How does a small protein grip a surface where greasy side chains lie among charged and polar ones? That is the problem posed by this site on a universal stress protein family protein from Algoriphagus. Its exposed phenylalanines, methionine and isoleucine offer carbon to bury, while neighbouring glutamates, lysines and serines need water or a hydrogen-bonding partner. Every structure and outcome here is a model's prediction, and none is an experimental measurement.

Target sequence: MAKTILIPTDFTVESLNLAKTALENNSNTTEKLRIILVYGQWTSSSITELLFYSKGQILEVLENEEFKCSCKMLLAKYESIIDQMSIDIFSGTNQNAFENYLEGNKVTEAYIPRNYKLKLKNRNSFNLIPFFTKSKTQLFEVNWNTVSLENSENQKNEISSLFFTHGQIAH

Starting binder: QDPFIDFLMDMTEEEFEEDSDEFLDFLELLLKRYADEKDSFPYKFFKKKYKKNKKLFKKVLKEKKEKN

Here is the predicted structure of the unmutated complex.
């Protein structure tokens, strides 16, 4: 039976240190892992937007090719223990909605950053971290060295930094 | 200086050689996986990363050896 792990994303390569740490923390598992990368964004309930609006179209706007390639790298590196890695949008407005989301996806544990602040990409985005911290799911706080990325003019070495950086679960 | 280079320089020479070789070998695996579509974005992306990091790691290794 697969273990389901929930991880917030901001569609940056750096935030994938959460997923890498979760995979490393479960590297000796006999069960395959299901990884859900989740982003918080409210969606309009207007009839016009419902006609032209889908989760796939939202993800198309939010994703970028470097992030997608970095996910492909993680999938390849950890393919022996990954059953599925997917990206999802959470649009709930309260803690009960988040608890229902956890239950509906059978989430067994979650990983959040301790120091890294997840970026919000637009005015409809919201911070998921308070929902994670108030939840009853098993929660791991992760820290990693961000100095290598702090003054990068571009993201030329982000995928290599992701490969070399090792997350630490905070105590 | 680039903070990523500082990070690499702080590794021991043995750790650096092992990890850099592992990363370059992994990028070669990804290149083989996407080799049938050389105009695809994943192939182009991993090819650029391979070339750039190979040059970077040769430079860092030379600097580590000169400081030891």
């Amino acid at each position: 039976m697969a273990k389901t792990i929930l991880i917030p994303t901001d569609f940056t390569v750096e935030s994938l240190n959460l997923a890498k740490t979760a995979l490393e923390n479960n590297s000796n598992t006999t069960e395959k892992l299901r990884i859900i990368l989740v982003y918080g964004q409210w969606t309009s309930s207007s009839i016009t937007e419902l006609l032209f609006y889908s989760k796939g179209q939202i993800l198309e706007v939010l994703e970028n090719e470097e992030f997608k390639c970095s996910c492909k790298m993680l999938l390849a590196k950890y393919e022996s223990i990954i059953d599925q890695m997917s990206i999802d949008i959470f649009s709930g407005t309260n803690q009960n909605a988040f608890e229902n989301y956890l239950e509906g996806n059978k989430v067994t544990e979650a990983y959040i950053p301790r120091n890294y602040k997840l970026k919000l990409k637009n005015r409809n985005s919201f911070n998921l971290i308070p929902f994670f911290t108030k939840s009853k799911t098993q929660l791991f706080e992760v820290n990693w060295n961000t100095v290598s990325l702090e003054n990068s003019e571009n993201q030329k070495n982000e995928i290599s930094s992701l490969f070399f950086t090792h997350g630490q679960i905070a105590h | 200086q680039d903070p990523f280079i500082d990070f690499l320089m702080d590794m021991t020479e043995e750790e650096f050689e092992e990890d850099s070789d592992e990363f370059l070998d992994f990028l070669e695996l990804l290149l083989k996986r996407y080799a049938d579509e050389k105009d695809s974005f994943p192939y182009k992306f991993f090819k650029k990363k391979y070339k750039k990091n190979k040059k970077l790691f040769k430079k860092v290794l030379k600097e580590k050896k000169e400081k030891n």

The binder has 68 residues and meets the target with three helices. Each variant is compared with the baseline, the best design up to that point. All replacements are in the binder.

What happens with F7M and F41K?

Prediction: The pair is expected to reduce affinity sharply, and the variant cannot be placed reliably. Binder Phe7 lies against target Phe164, and Phe41 against target Glu65 and Cys69. Two rings go and a charge arrives, so either replacement could be responsible.

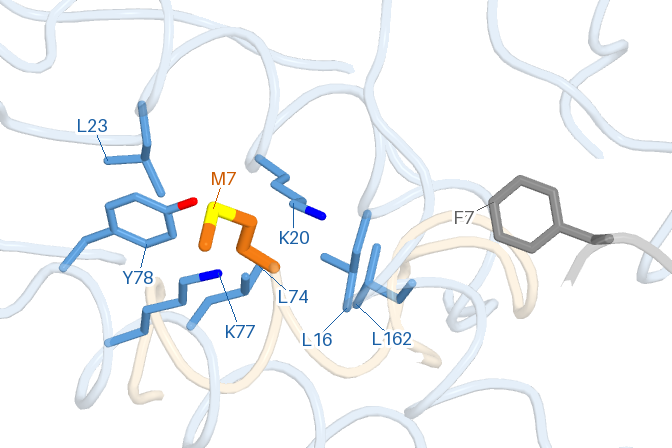
F7M overlaid on the baseline pose near target Leu16, Lys20 and Leu162, with the old side chain gray, the new one orange and target residues blue. Each close-up shows one of several predicted models, with close polar atoms joined by dashes; a bond that most other predictions lack is treated as absent in the text.

How do F4H and Y34Q fare?

Prediction: The modelled interface deteriorates severely, leaving the binding position uncertain. Binder Phe4 touches target Ser148, Asn157, Ser160, Ser161 and Phe164, whereas Tyr34 only grazes target Lys72. A smaller, more polar histidine may fill that broad seat poorly.

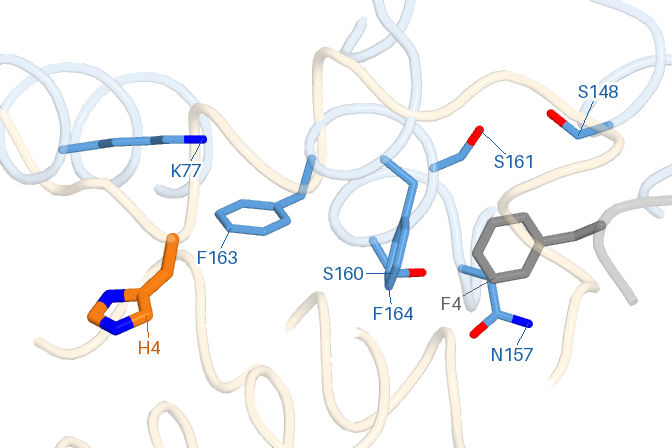
F4H overlaid on the baseline pose near target Asn157, Ser160 and Phe164.

What about F46M with K52I?

Prediction: This is expected to be a much weaker binder, with no trustworthy placement. Binder Phe46 rests on target Cys69, and Lys52 has no lasting target partner. These sparse contacts do not explain so large a loss.

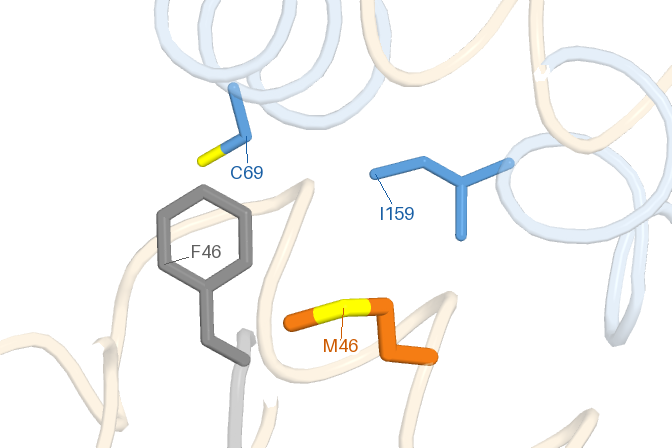
F46M overlaid on the baseline pose near target Cys69 and Ile159.

What follows from F4Y and F23R?

Prediction: Predicted affinity decreases steeply, and the model settles on no clear arrangement. Binder Phe23 lies among target Ile159, Ser160, Phe163 and Phe164, where burying arginine's charge is probably costly. Tyr4 also adds a hydroxyl near the same patch.

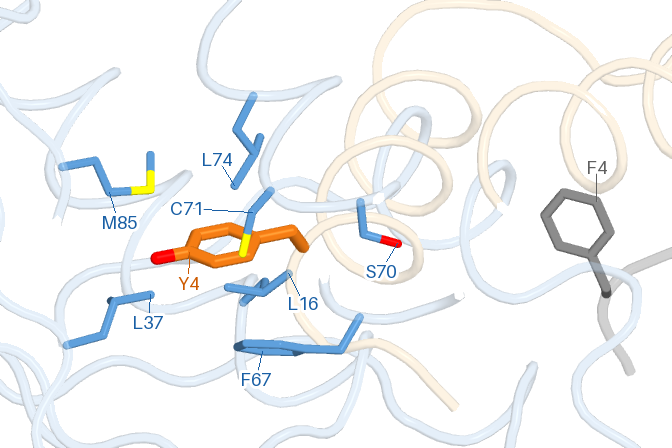
F4Y overlaid on the baseline pose near target Phe67, Ser70 and Leu74.

How does the design respond to F7W and L56F?

Prediction: The modelled interface deteriorates greatly, and its geometry becomes uncertain. In the baseline, binder Phe7 meets target Phe164 and Leu56 just brushes target Asn157. Both side chains grow, so crowding is a plausible cause.

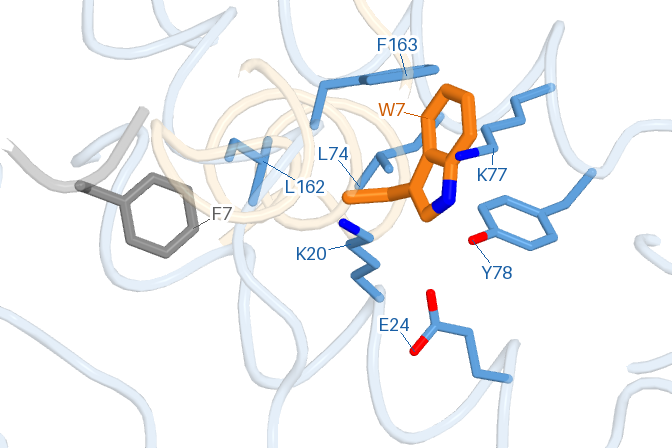
F7W overlaid on the baseline pose near target Lys20, Leu162 and Phe163.

And if F4Y is paired with R33S?

Prediction: The combination is expected to reduce affinity greatly, without a dependable placement. Serine cannot make the salt bridge that binder Arg33 forms with target Glu79. Tyr4 now appears in two losses, but with a possible culprit beside it each time.

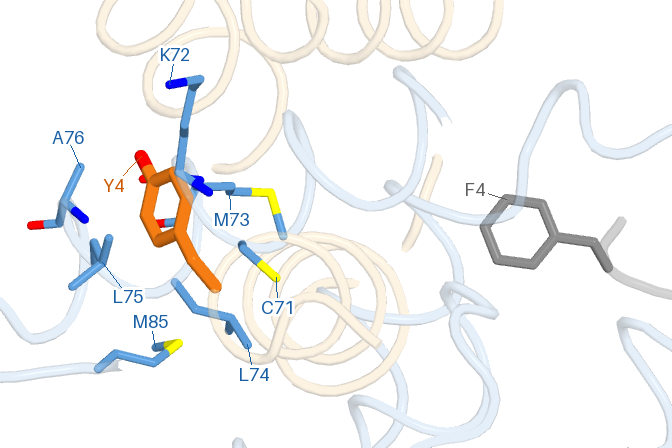
F4Y overlaid on the baseline pose near target Lys72, Met73 and Ala76.

What do E22Y and F26V do in helix 2?

Prediction: A far weaker binder is expected, its position unresolved. Binder Glu22 touches target Phe163, while Phe26 spans target Met73, Ala76 and Lys77. Valine is probably too short to cover that stretch, and it favours helices less.

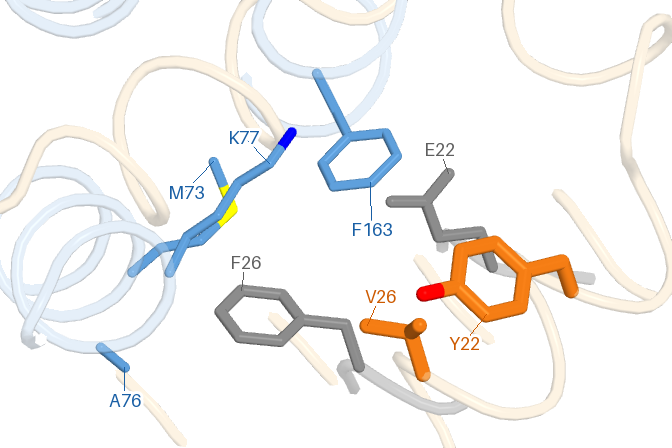
E22Y and F26V overlaid on the baseline pose near target Met73, Lys77 and Phe163.

Where do E22L and L56Q lead?

Prediction: Predicted affinity decreases markedly, again with no reliable arrangement. Leucine at binder position 22 might seem suited to target Phe163, and Gln56 to target Asn157. The baseline contacts offer no clear explanation.

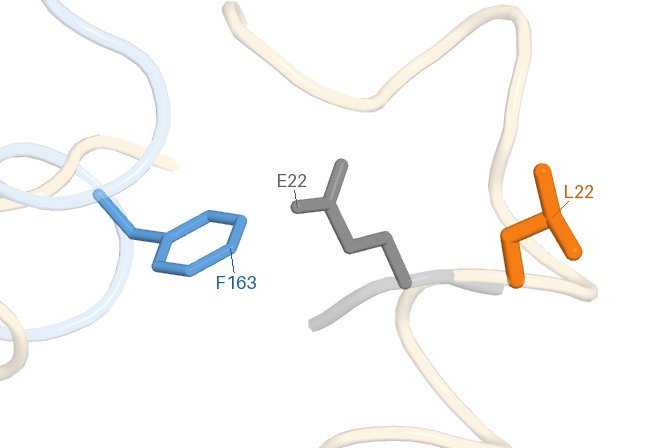
E22L overlaid on the baseline pose near target Phe163.

What comes of D19E and K49L?

Prediction: The pair is expected to enhance affinity greatly, and this variant becomes the baseline. Binder Glu19 keeps the contact with target Phe164. Binder Lys49 hydrogen-bonds to the backbone of target Gln155 and Lys156 and touches Ile159; Leu49 lies against target Met73 instead.

Binder Phe23 and Phe46 also reach that methionine, and Lys52 takes up a bond to the target Lys156 backbone. Binder Glu22 leaves target Phe163, and Phe23 leaves Ile159. A fuller nonpolar cluster may explain the gain, though neither replacement is tested alone.

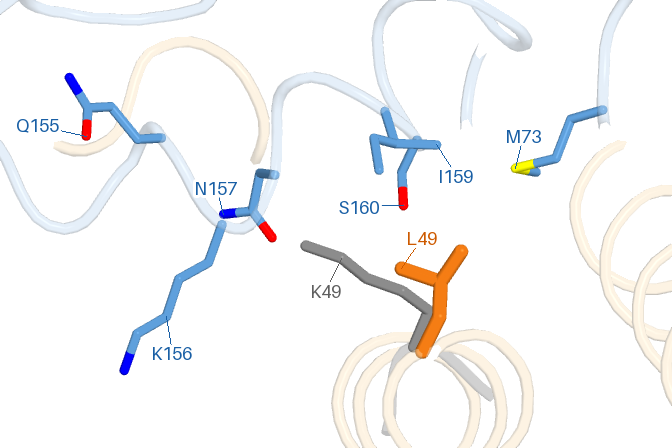
K49L with target Met73, Gln155, Lys156 and Ile159.

What is the effect of L27Y and Y34F?

Prediction: The modelled interface deteriorates substantially. Binder Tyr27, like the leucine, only skims target Met73, and now Ile159 too, while Phe34 settles against target Lys72. Despite some gains elsewhere, binder Phe23, Leu30 and Leu49 all lose Met73, suggesting that the added bulk disturbs the cluster.

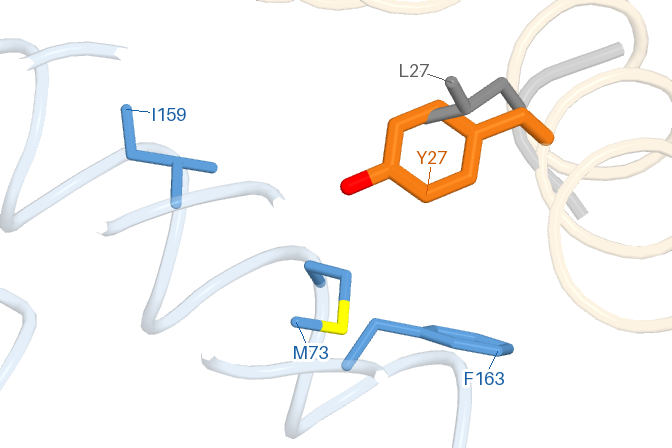
L27Y with target Met73, Ile159 and Phe163.

How do F4M and L49Q compare with the baseline?

Prediction: This variant is expected to be a weaker binder. Binder Met4 retains target Ser160, Ser161 and Phe164, but loses Asn157 and trades a backbone hydrogen bond with Val147 for packing. Binder Gln49 touches target Ile159 instead of Met73. A new salt bridge from binder Glu22 to target Lys77 apparently does not compensate.

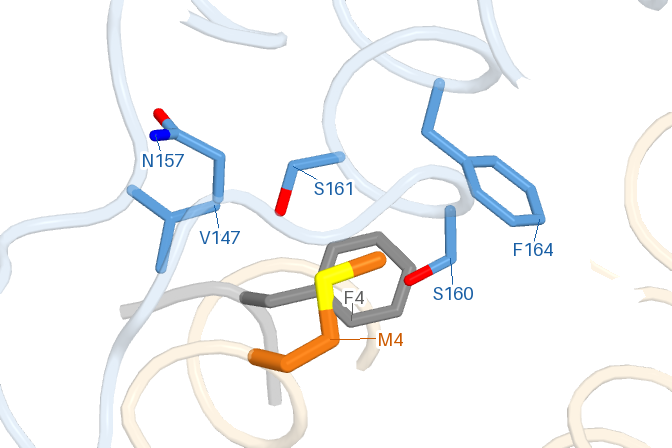
F4M with target Val147, Asn157, Ser160 and Phe164.

What results from L27K and L30E?

Prediction: Predicted affinity decreases drastically, and the placement becomes unreliable. Binder Leu30 rests on target Met73, with Leu27 at its edge. Two charges beside that nonpolar side chain would probably resist giving up their water.

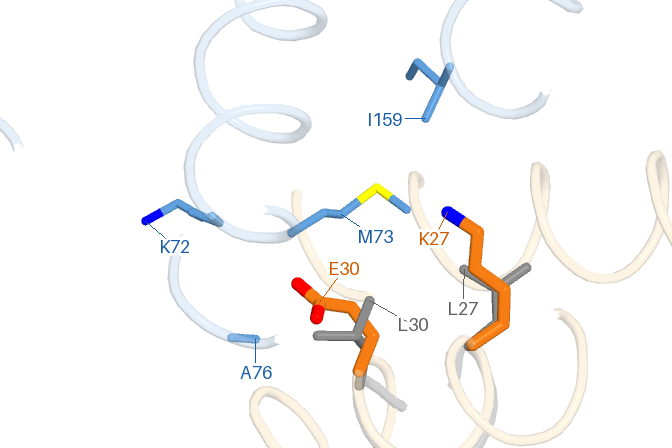
L27K and L30E overlaid on the baseline pose near target Lys72, Met73 and Ala76.

What about F45W and F46L in helix 3?

Prediction: They are expected to reduce affinity considerably. Binder Trp45 keeps target Glu66 and Cys69 but loses Ile159, which Leu49 picks up. Binder Leu46 keeps target Met73 but loses Cys69. Tryptophan may be too bulky here, although leucine's shape could also matter.

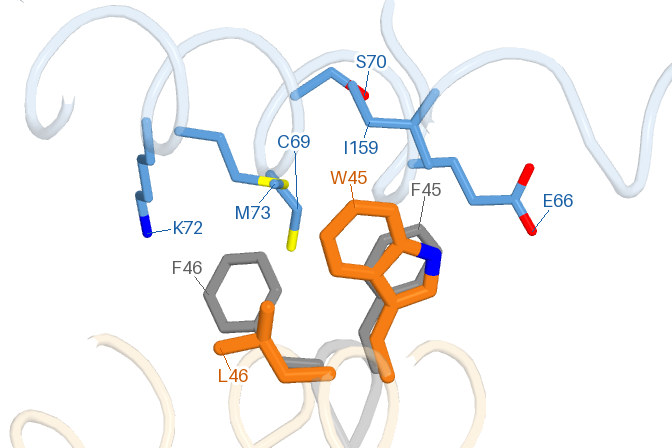
F45W and F46L with target Glu66, Cys69, Met73 and Ile159.

How do P3E and N53H behave?

Prediction: The modelled interface deteriorates heavily, and the binder shifts. Binder Glu3 hydrogen-bonds to target Thr146 in place of proline's contact with Val147. His53 loses the hydrogen bond from binder Asn53 to target Ser160, and binder Asp2 loses its bond to target Asn157. These polar links may help hold the binder in register.

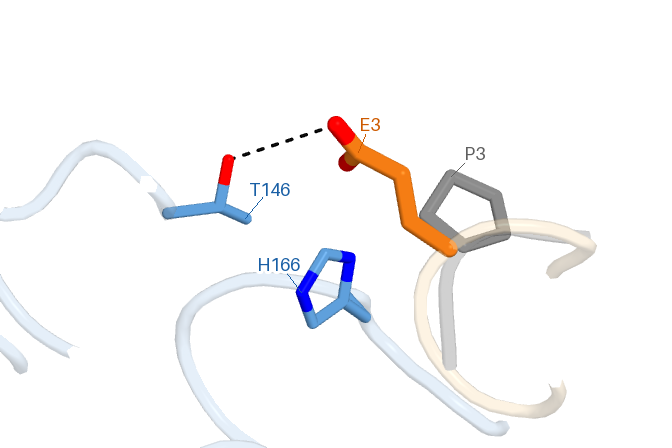
P3E near target Thr146 and His166, with the old binder overlaid on the new pose.

What happens with F41A and F45I?

Prediction: Predicted affinity increases, and both replacements enter the baseline. Binder Ala41 keeps target Glu65 and gives up Cys69. Binder Ile45 meets target Glu65 and Cys69, releasing Glu66 and Ile159. Binder Pro42 gains Cys69 and Leu49 gains Ile159, so smaller side chains may let helix 3 seat more comfortably.

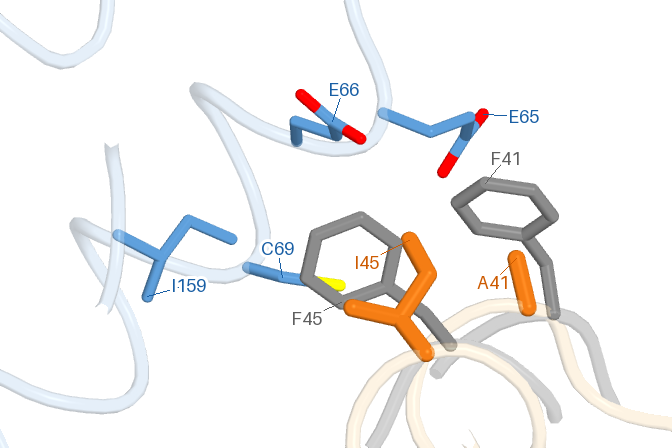
F41A and F45I with target Glu65, Glu66, Cys69 and Ile159.

Where do R33I and A41H take the design?

Prediction: The pair is expected to reduce affinity. Binder Arg33 only brushes target Ala76 and Glu79 in this baseline, and Ile33 has no lasting contact. Binder His41 touches target Glu65 less than alanine does. Losing a positive charge near Glu79 or restoring bulk at position 41 could each contribute.

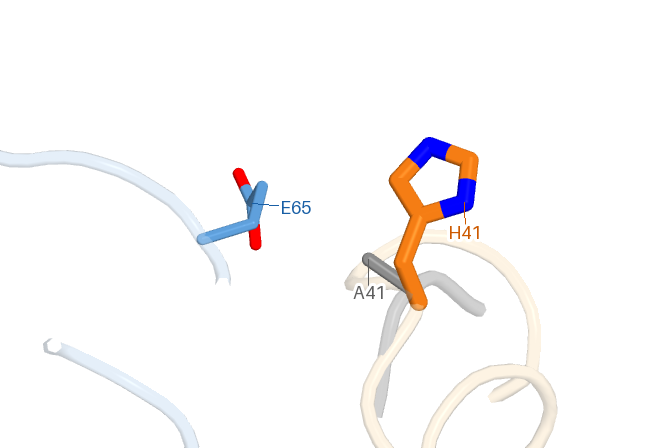
A41H with target Glu65.

What follows from E19Y and N53S?

Prediction: A much weaker binder is expected, in a shifted position. Binder Tyr19 leaves target Phe164 and merely grazes His166. Binder Ser53 touches Phe164 but loses the hydrogen bond to target Ser160, while Phe4 loses Asn157 and Ser160. Both replacements of Asn53 thus accompany a shift, suggesting an anchoring role.

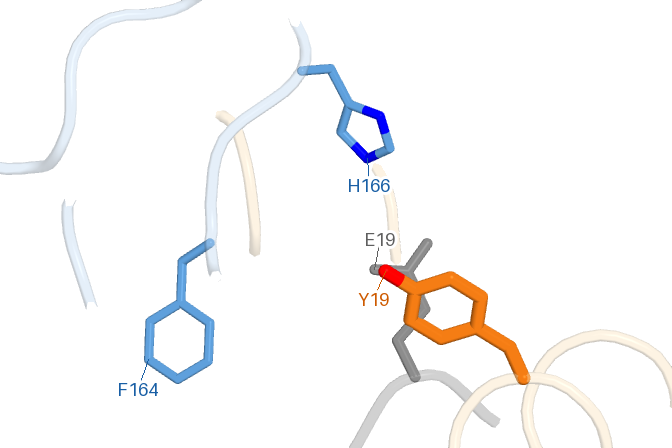
E19Y with target Phe164 and His166.

And what of F7M with F46I?

Prediction: The modelled interface improves, and both replacements are kept. Binder Phe7 touches target Asn145, Thr146, Phe164 and Thr165 in the baseline; Met7 keeps only Phe164. Binder Ile46 adds target Cys69 to Met73, and Glu19 gains a hydrogen bond to target His166, although Phe23 and Leu49 lose Met73. Fit may matter more than the breadth of contact. F7M also appears in an earlier loss, so its partner or background evidently matters.

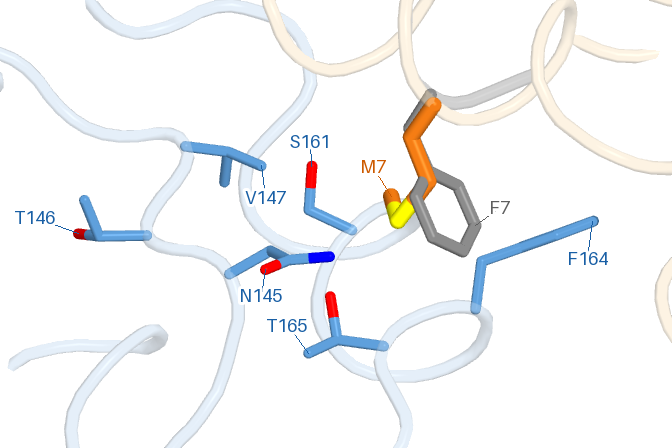
F7M with target Asn145, Thr146, Phe164 and Thr165.

The best design overall carries F7M, D19E, F41A, F45I, F46I and K49L. Its modelled interface is confident, and it is expected to be a far stronger binder than the start.

Final binder: QDPFIDMLMDMTEEEFEEESDEFLDFLELLLKRYADEKDSAPYKIIKKLYKKNKKLFKKVLKEKKEKN

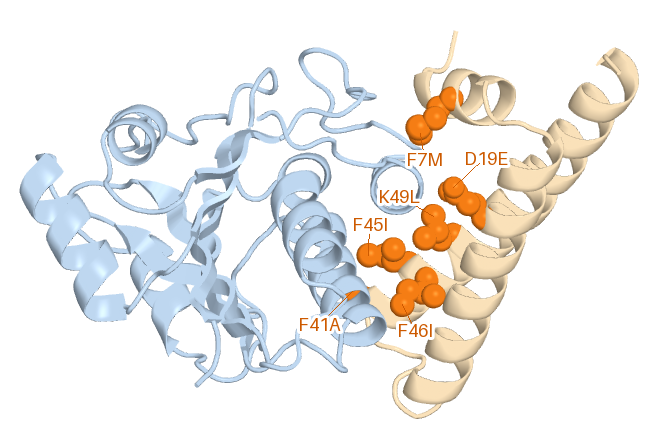
The final complex, with the target pale blue, the binder pale orange and side chains that differ from the start as orange spheres.

What, then, does this target want? The predictions favour nonpolar cover for two patches. Target Phe164 is surrounded by binder Phe4, Met7, Leu8, Met11, Phe23 and Phe57. Target Cys69, Met73 and Ile159 are covered by binder Phe26, Leu30, Ile45, Ile46 and Leu49. Rings are favoured at binder positions 4, 23 and 26, aliphatic side chains at 45, 46 and 49, and a small one at 41.

Around these patches, the favoured design has polar links from binder Asp2 to target Asn157, Glu19 to His166, Arg33 to Glu79, Lys52 to Asn157 and the Lys156 backbone, and Asn53 to Ser160. Since every variant pairs two replacements, individual preferences remain inferences. The predictions argue against charges at binder positions 23, 27 and 30, tryptophan at 7 or 45, and giving up Asn53.